Mutating a minibinder against a Streptomycetaceae transferase

The target is a transferase from Streptomycetaceae.

Target sequence: MLLRTVAAAKPGGVVAESGTGSGVGTAWLHSGLGVGARLVTVERDQELARRAAGVFAGDSRVSVLTGDWRLLEPHAPFDVFFCDGGGKRDDPGRVVELLAPGGILVLDDFTPSAEWPPRFDGEVDDLRLFYLTHPDLDATEVLTTPASSAIVAARRQAPR

Starting binder sequence: MKKKKSPGFKTEDEAYKAYVKVTIEHGYIPNAEIYEEDGKWYLTAEAKKGNEYVPVVDEDEEN

Here is the predicted structure of the unmutated complex.
Amino acid sequence: MLLRTVAAAKPGGVVAESGTGSGVGTAWLHSGLGVGARLVTVERDQELARRAAGVFAGDSRVSVLTGDWRLLEPHAPFDVFFCDGGGKRDDPGRVVELLAPGGILVLDDFTPSAEWPPRFDGEVDDLRLFYLTHPDLDATEVLTTPASSAIVAARRQAPR
Amino acid sequence: MKKKKSPGFKTEDEAYKAYVKVTIEHGYIPNAEIYEEDGKWYLTAEAKKGNEYVPVVDEDEEN
């Protein structure tokens, strides 16, 4: 539901996904995709990527790439970036740089923390903190289930 | 159908650079793969021309 709504909010935009996986996130993004929008998703596993490419073969708005998440880079800037695979942990600064001004970043699969700064397994969660305190993002964490949360962030636009 | 692929690159970065060049040239690449096989890196890519996808990475067939 979240992914469909965010995609629908950016009609005509570039919607990117790192980590196609089984295609669940891809399908949610696709369900909100505007007529003039494009969806570009990348998956390192060849079999998963080819299955997803088969699923979306009839929709010219969808591109499924096989390889490293940086295959997304020539398609930037992104109006929506669901970063659920490569980039999230290994190059978080670059993930932010690839967003369009006002673009929306979605990061899934966090465990809610009652503390600030947030913790995971008894230690400060530096990755979550990086995104939540990034000077170029207006970021918040929202519960997706009682036991899981996502970060939703908008890239700040240039000063008026 | 026989897949067109690049010559084997020594590094993933070289295959990525070829991918960037092909992407710039064609503007839209609905299908592309970079993969490793036998210690070398390969690129396959197809671009949309009209209603068809056509290979955009040439290879020479070796007998």

The structures and binding effects described here were all predicted rather than measured, and they may be mistaken.

The first trial changed binder proline 30 to asparagine and asparagine 31 to serine, and predicted binding was improved. Both positions lie in the binder's first strand, which ran alongside a target strand. Pro30 had made backbone hydrogen bonds with the target's Ser63 and Val64. Asn30 kept the Val64 pairing, lost the Ser63 bond and reached the backbone of target Ser60. Position 31 stayed marginal, grazing target Ala53 and Val64 before and Val64 and Leu65 afterward. Asparagine's amide can bond to exposed loop backbone as a proline ring cannot, which may have helped, but neither mutation was tested alone. Both were kept, making this variant the parent, the design on which further mutations were made.

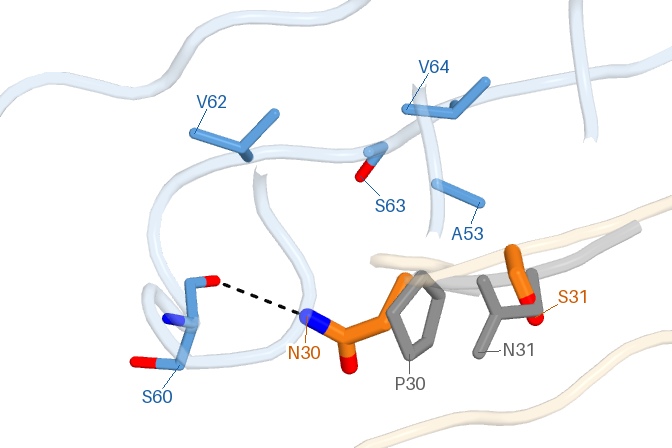
Proline 30 to asparagine and asparagine 31 to serine near target Ala53, Ser60, Val62, Ser63 and Val64, with old side chains gray, new ones orange and target residues blue. In every panel, a dashed line is a polar contact in that particular model; the text goes by what most predictions agree on, which may be fewer bonds.

Changing isoleucine 29 to threonine gave a poorer predicted binder, so it was not kept. Ile29, in the loop before the first strand, had hydrogen bonded through its backbone to target Ser63. The variant could not be placed reliably on the target. Threonine has the same backbone groups, so that bond does not explain the result; perhaps the site prefers a nonpolar side chain.

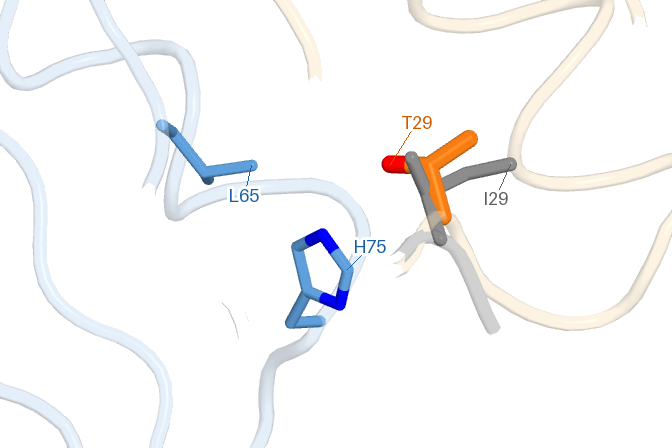
Isoleucine 29 to threonine, with target Leu65 and His75.

With glutamate 33 changed to aspartate, predicted binding was reduced. In the parent, this first-strand glutamate hydrogen bonded to target Gln46 and lay against both Gln46 and Thr66. The variant had no dependable bound structure. Aspartate keeps the charge but is one methylene shorter, suggesting that the position needs reach as well as a hydrogen bond acceptor. Glu33 stayed.

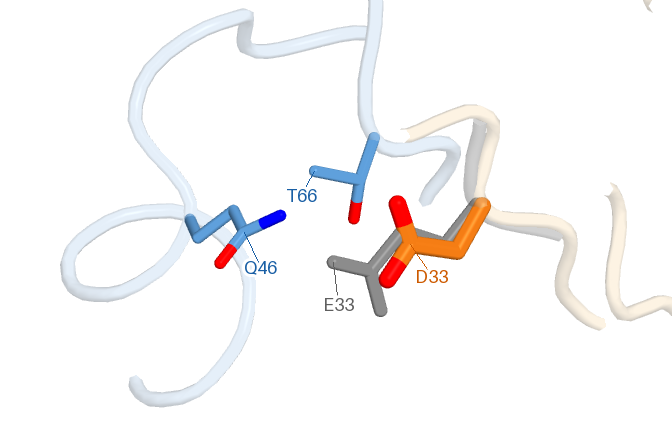
Glutamate 33 to aspartate, shown with target Gln46 and Thr66.

The next trial combined tyrosine 16 to phenylalanine, threonine 23 to serine and asparagine 30 to leucine. The result was predicted to bind worse and was dropped. On the binder's first helix, Tyr16 had rested on target Arg70 and Leu71 and hydrogen bonded to the Arg70 backbone, while Thr23 had rested on target Pro74. Phenylalanine lacks the hydroxyl, serine lacks a methyl group, and leucine cannot make a side-chain bond to the target's Ser60 backbone. Any of these losses could have mattered, and the binder's placement was too uncertain to separate them.

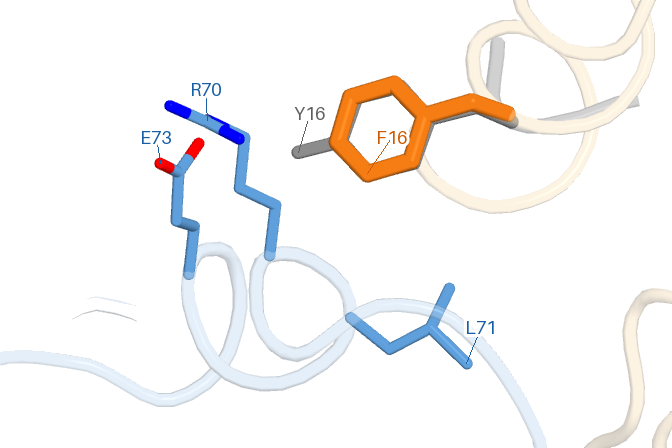
Tyrosine 16 to phenylalanine, with target Arg70, Leu71 and Glu73.

Tyrosine 16 to histidine, together with threonine 23 to isoleucine, made the binder less likely to bind, by the model. No trustworthy complex emerged. Histidine is shorter and more polar than tyrosine, so it may have covered target Arg70 and Leu71 less well, and isoleucine added bulk where threonine had met target Pro74. As in the previous trial, the two helix positions changed together, so neither could be blamed individually. The parent was retained.

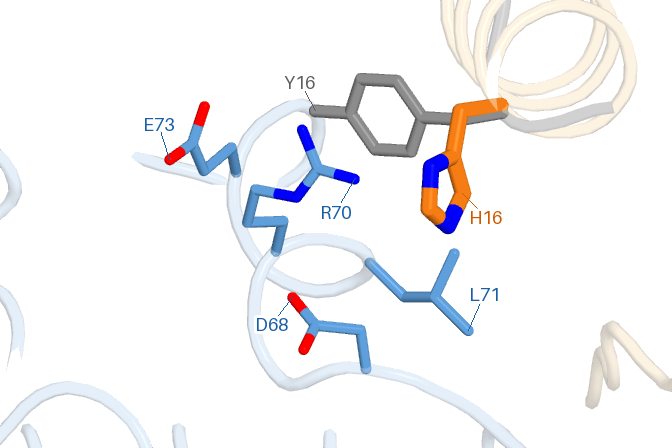
Tyrosine 16 to histidine, laid onto the earlier design's pose, with target Asp68, Arg70, Leu71 and Glu73.

When tyrosine 28 became methionine, predicted binding was essentially unchanged. This loop tyrosine had leaned on target Arg38 and hydrogen bonded to target Ser63 and the backbone of Ser60 and Arg61. Methionine kept only the Arg38 contact. Those hydrogen bonds therefore seemed to add little overall, perhaps because water can satisfy such groups about as well. The parent kept its tyrosine.

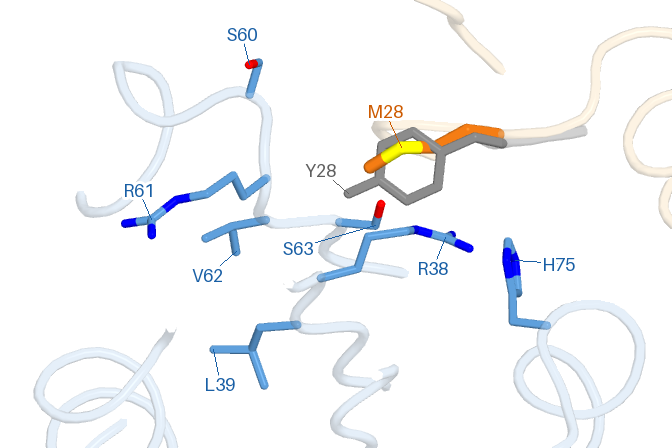
Tyrosine 28 to methionine, with target Arg38, Leu39, Ser60, Arg61, Val62, Ser63 and His75.

Proline 7 to valine was neither a better nor a poorer predicted binder. The position is in a loop near the binder's N-terminus, and neither residue made lasting contact with the target. Elsewhere, binder Lys48 picked up a hydrogen bond to the backbone of target Ala57, without evident benefit. The parent did not change.

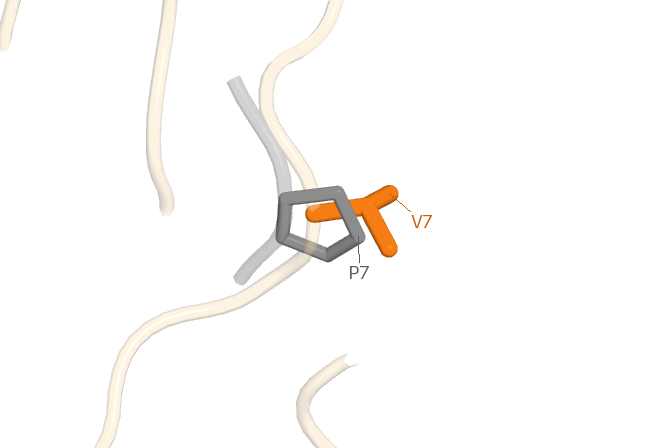
Proline 7 to valine, with no target residue near enough to draw.

Replacing isoleucine 34 with glycine sharply reduced predicted binding. Ile34 had done two jobs in the first strand, pairing its backbone with target Thr66 and setting its side chain against target Leu71. The glycine variant had no well-defined position on the target. Glycine removes the hydrophobic side chain and makes a strand more flexible, so it plausibly undermined both jobs at once. Ile34 was kept.

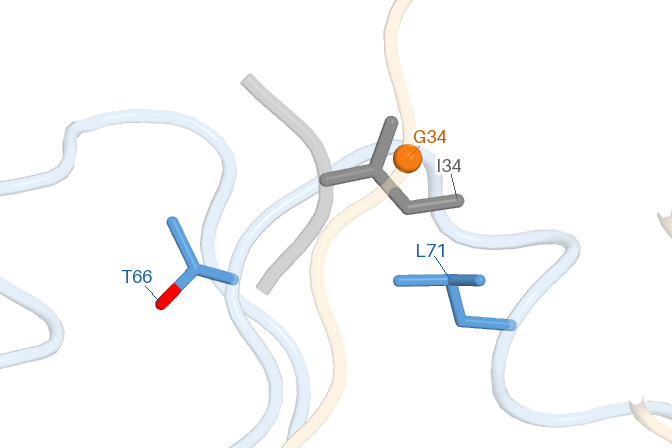
Isoleucine 34 to glycine, beside target Thr66 and Leu71.

Lysine 48 to asparagine left predicted binding about where it was. Lys48, in the binder's second strand, had lain against target Ser60, and the shorter asparagine made no consistent target contact. The lysine's contact thus appeared to be dispensable. With nothing gained, the mutation was not carried forward.

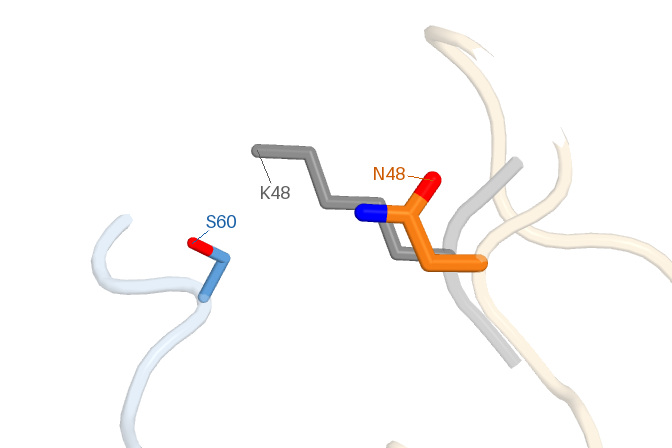
Lysine 48 to asparagine, with target Ser60.

After tyrosine 35 was changed to asparagine, the design was predicted to bind worse. Tyr35, in the first strand, had only brushed target Gln46, yet the variant could not be docked with any certainty. So slight a contact hardly explains the loss. Tyrosine favors strand structure much more than asparagine does, so the cost may have arisen within the binder itself. Tyr35 remained.

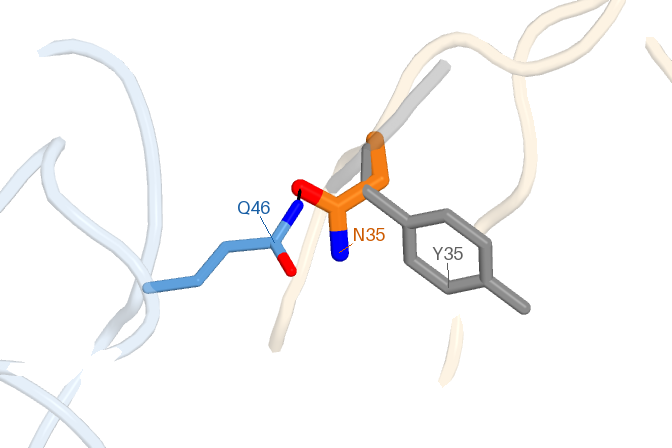
Tyrosine 35 to asparagine, with target Gln46.

Tyrosine 19 to tryptophan produced a much poorer predicted binder and was discarded. From the first helix, Tyr19 had nestled against target Leu71 and Pro74 while hydrogen bonding to the Leu71 backbone and to target His75. No reliable binding arrangement was found with tryptophan. Its larger ring system lacks the hydroxyl, which can both donate and accept a hydrogen bond, so it probably matched neither the shape nor the polar groups of this site.

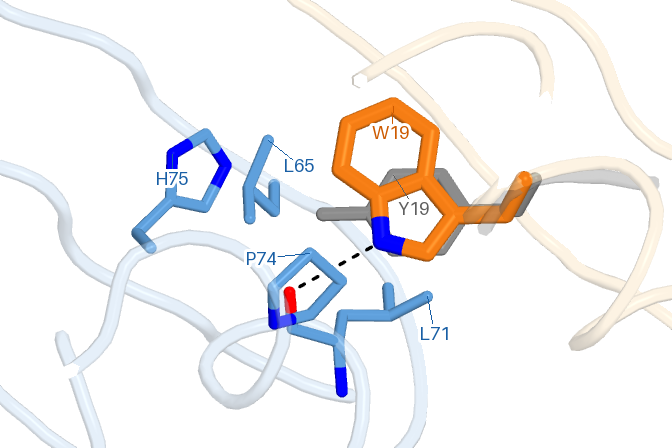
Tyrosine 19 to tryptophan, with target Leu65, Leu71, Pro74 and His75.

Another trial brought together glutamate 12 to lysine, glutamate 33 to phenylalanine and tyrosine 35 to leucine. By the model, this design was far less likely to bind. Glu12 in the first helix had only skimmed target Asp68, and Tyr35 had only skimmed target Gln46, whereas Glu33 had hydrogen bonded to Gln46 and lain on target Thr66. The variant's placement was unresolved. Phenylalanine cannot make that hydrogen bond, which fits the earlier result with aspartate, but the other mutations may have contributed. None was kept.

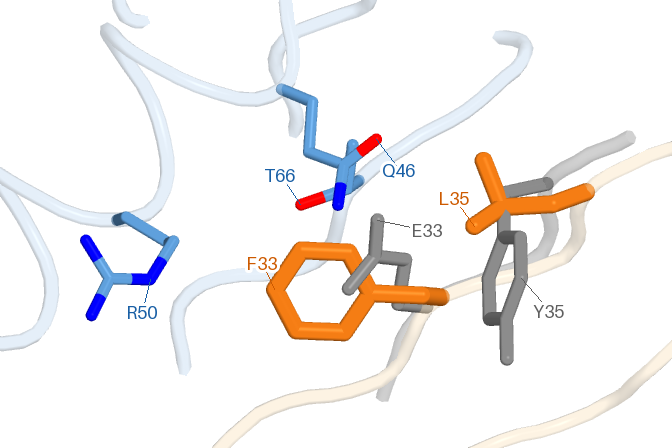
Glutamate 33 to phenylalanine and tyrosine 35 to leucine, with target Gln46, Arg50 and Thr66.

Proline 7 to valine, glutamate 25 to lysine and tyrosine 28 to methionine together gave a better predicted binder. Positions 7 and 25, the latter in the first helix, had no persistent target contact before or after. Met28 again kept the contact with target Arg38 and gave up the tyrosine's hydrogen bonds, while binder Asn30 gained a bond to the backbone of target Val62. Since Val7 and Met28 had each been neutral alone, the gain could have come from the charge reversal at 25 or from the combination, but Lys25 was never tested alone. All three went into the new parent.

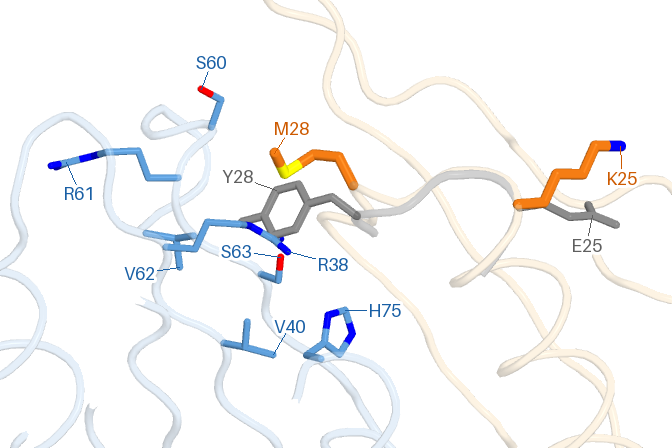
Tyrosine 28 to methionine and glutamate 25 to lysine, with target Arg38, Val40, Ser60, Arg61, Val62, Ser63 and His75.

Changing isoleucine 29 to proline improved predicted binding. The backbone hydrogen bond to target Ser63 survived, and the other differences appeared elsewhere. Binder Met28 now also touched target Val40 and Ser63, and binder Thr23 reached target His75, although binder Tyr16 lost a hydrogen bond it had in the parent to target Glu73. Proline is nonpolar, unlike the threonine tried earlier, and its ring restricts the backbone, so it may have held the loop in a shape that seated its neighbors better. Pro29 joined the parent.

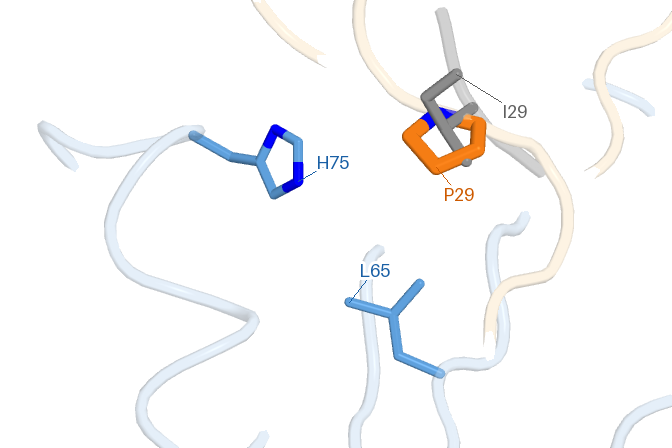
Isoleucine 29 to proline, with target Leu65 and His75.

With serine 31 changed to phenylalanine, the design was predicted to bind better. Ser31 had made only glancing contact with target Val64 and Leu65. Phenylalanine reached from the first strand to Ala53 and Ala57 on a target helix. Alanines leave room for a large side chain and offer nonpolar surface, so the ring probably buried a patch that serine was too small to cover. This mutation was carried forward.

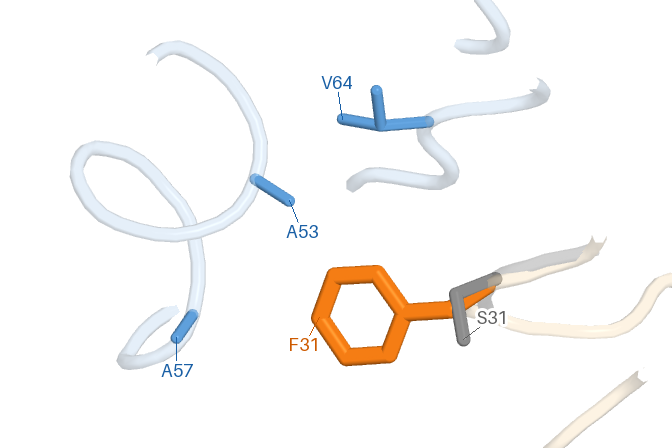
Serine 31 to phenylalanine, with target Ala53, Ala57 and Val64.

Aspartate 58 to serine made the design more likely to bind, by the model, and it became the parent. Neither residue at this loop position near the binder's C-terminus had any sustained contact with the target. Binder Phe31 did add packing against target Val64, but the contacts do not show how the mutation led to that. Removing a charge from the acidic tail may have acted indirectly.

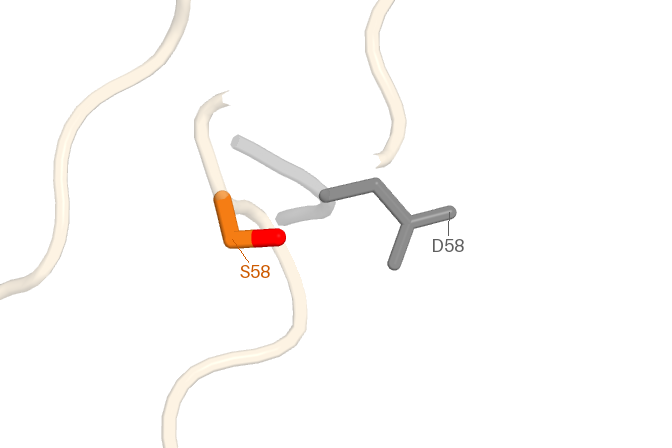
Aspartate 58 to serine, with no target residue close enough to draw.

Glutamate 12 to glutamine made no appreciable difference to predicted binding. Both side chains just grazed target Asp68, so removing the negative charge near it apparently mattered little. Binder Tyr16 regained its hydrogen bond to target Glu73 and binder Tyr19 added packing on target His75, showing again that extra contacts need not improve a prediction. The parent kept Glu12.

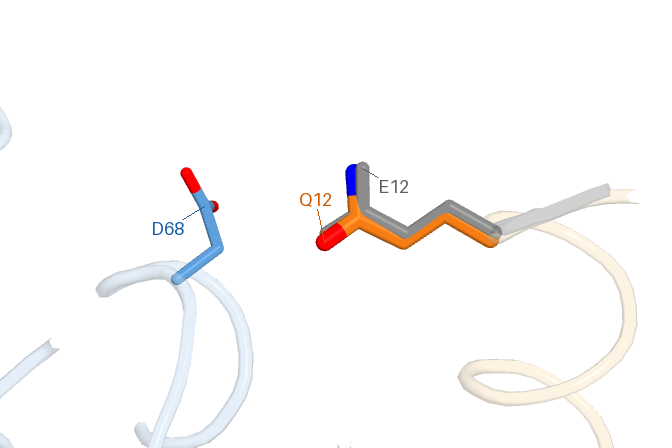
Glutamate 12 to glutamine, with target Asp68.

Tyrosine 19 to leucine was predicted to bind much worse and was not adopted. The tyrosine's ring had still been resting on target Leu71 and Pro74, with hydrogen bonds to the Leu71 backbone and His75, and the leucine variant gave no credible complex. Leucine is hydrophobic but shorter, and its side chain cannot hydrogen bond. Together with the tryptophan result, this suggested that the site wants tyrosine's particular pairing of ring and hydroxyl.

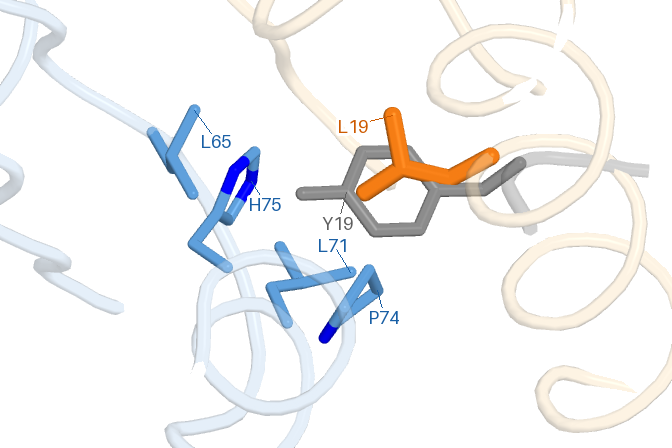
Tyrosine 19 to leucine, with target Leu65, Leu71, Pro74 and His75.

The best design overall was the parent that emerged from aspartate 58 to serine. It differed from the start by Val7, Lys25, Met28, Pro29, Asn30, Phe31 and Ser58, and it was a far better predicted binder, with a confidently modelled interface.

Final binder sequence: MKKKKSVGFKTEDEAYKAYVKVTIKHGMPNFAEIYEEDGKWYLTAEAKKGNEYVPVVSEDEEN

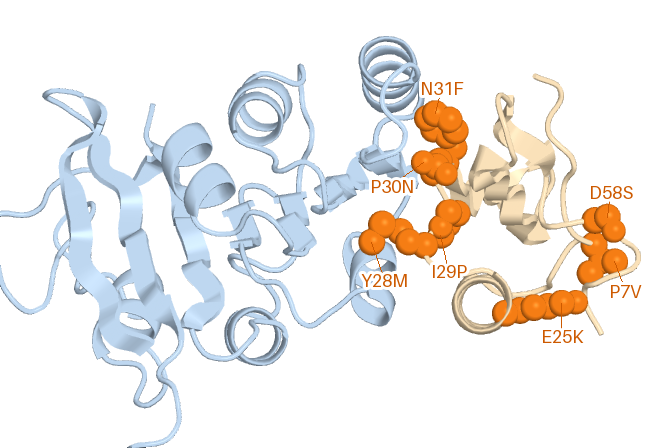
The final complex, with the target pale blue, the binder pale orange and side chains that differ from the start shown as orange spheres.

For this target, the predictions favored a binder strand paired with the target's own, with the backbone of binder positions 30, 32 and 34 bonding to target Val64 and Thr66. Along that strand they favored a large nonpolar ring at 31 over target Ala53, Ala57 and Val64, a full-length glutamate at 33 reaching target Gln46, and isoleucine at 34 against target Leu71. Asparagine at 30 supplied bonds to the backbone of target Ser60 and Val62, though its contribution was never isolated. In the preceding loop, proline was preferred at 29, and either methionine or tyrosine served at 28 against target Arg38.

On the binder's helix, the predictions strongly favored Tyr19, packed against target Leu71 and Pro74 and hydrogen bonded to the Leu71 backbone and His75. Tyr16 on target Arg70 and Leu71 and Thr23 on target Pro74 and His75 also looked worth keeping, though they were only mutated together. Binder Asp13 formed a salt bridge with target Arg70 and binder Tyr53 contacted target Ala57, but neither was tested. Positions 7, 12 and 48 tolerated the single mutations tried. The predictions argued against threonine at 29, a shorter acid at 33 and asparagine at 35, and most strongly against glycine at 34 or trading Tyr19 for tryptophan or leucine.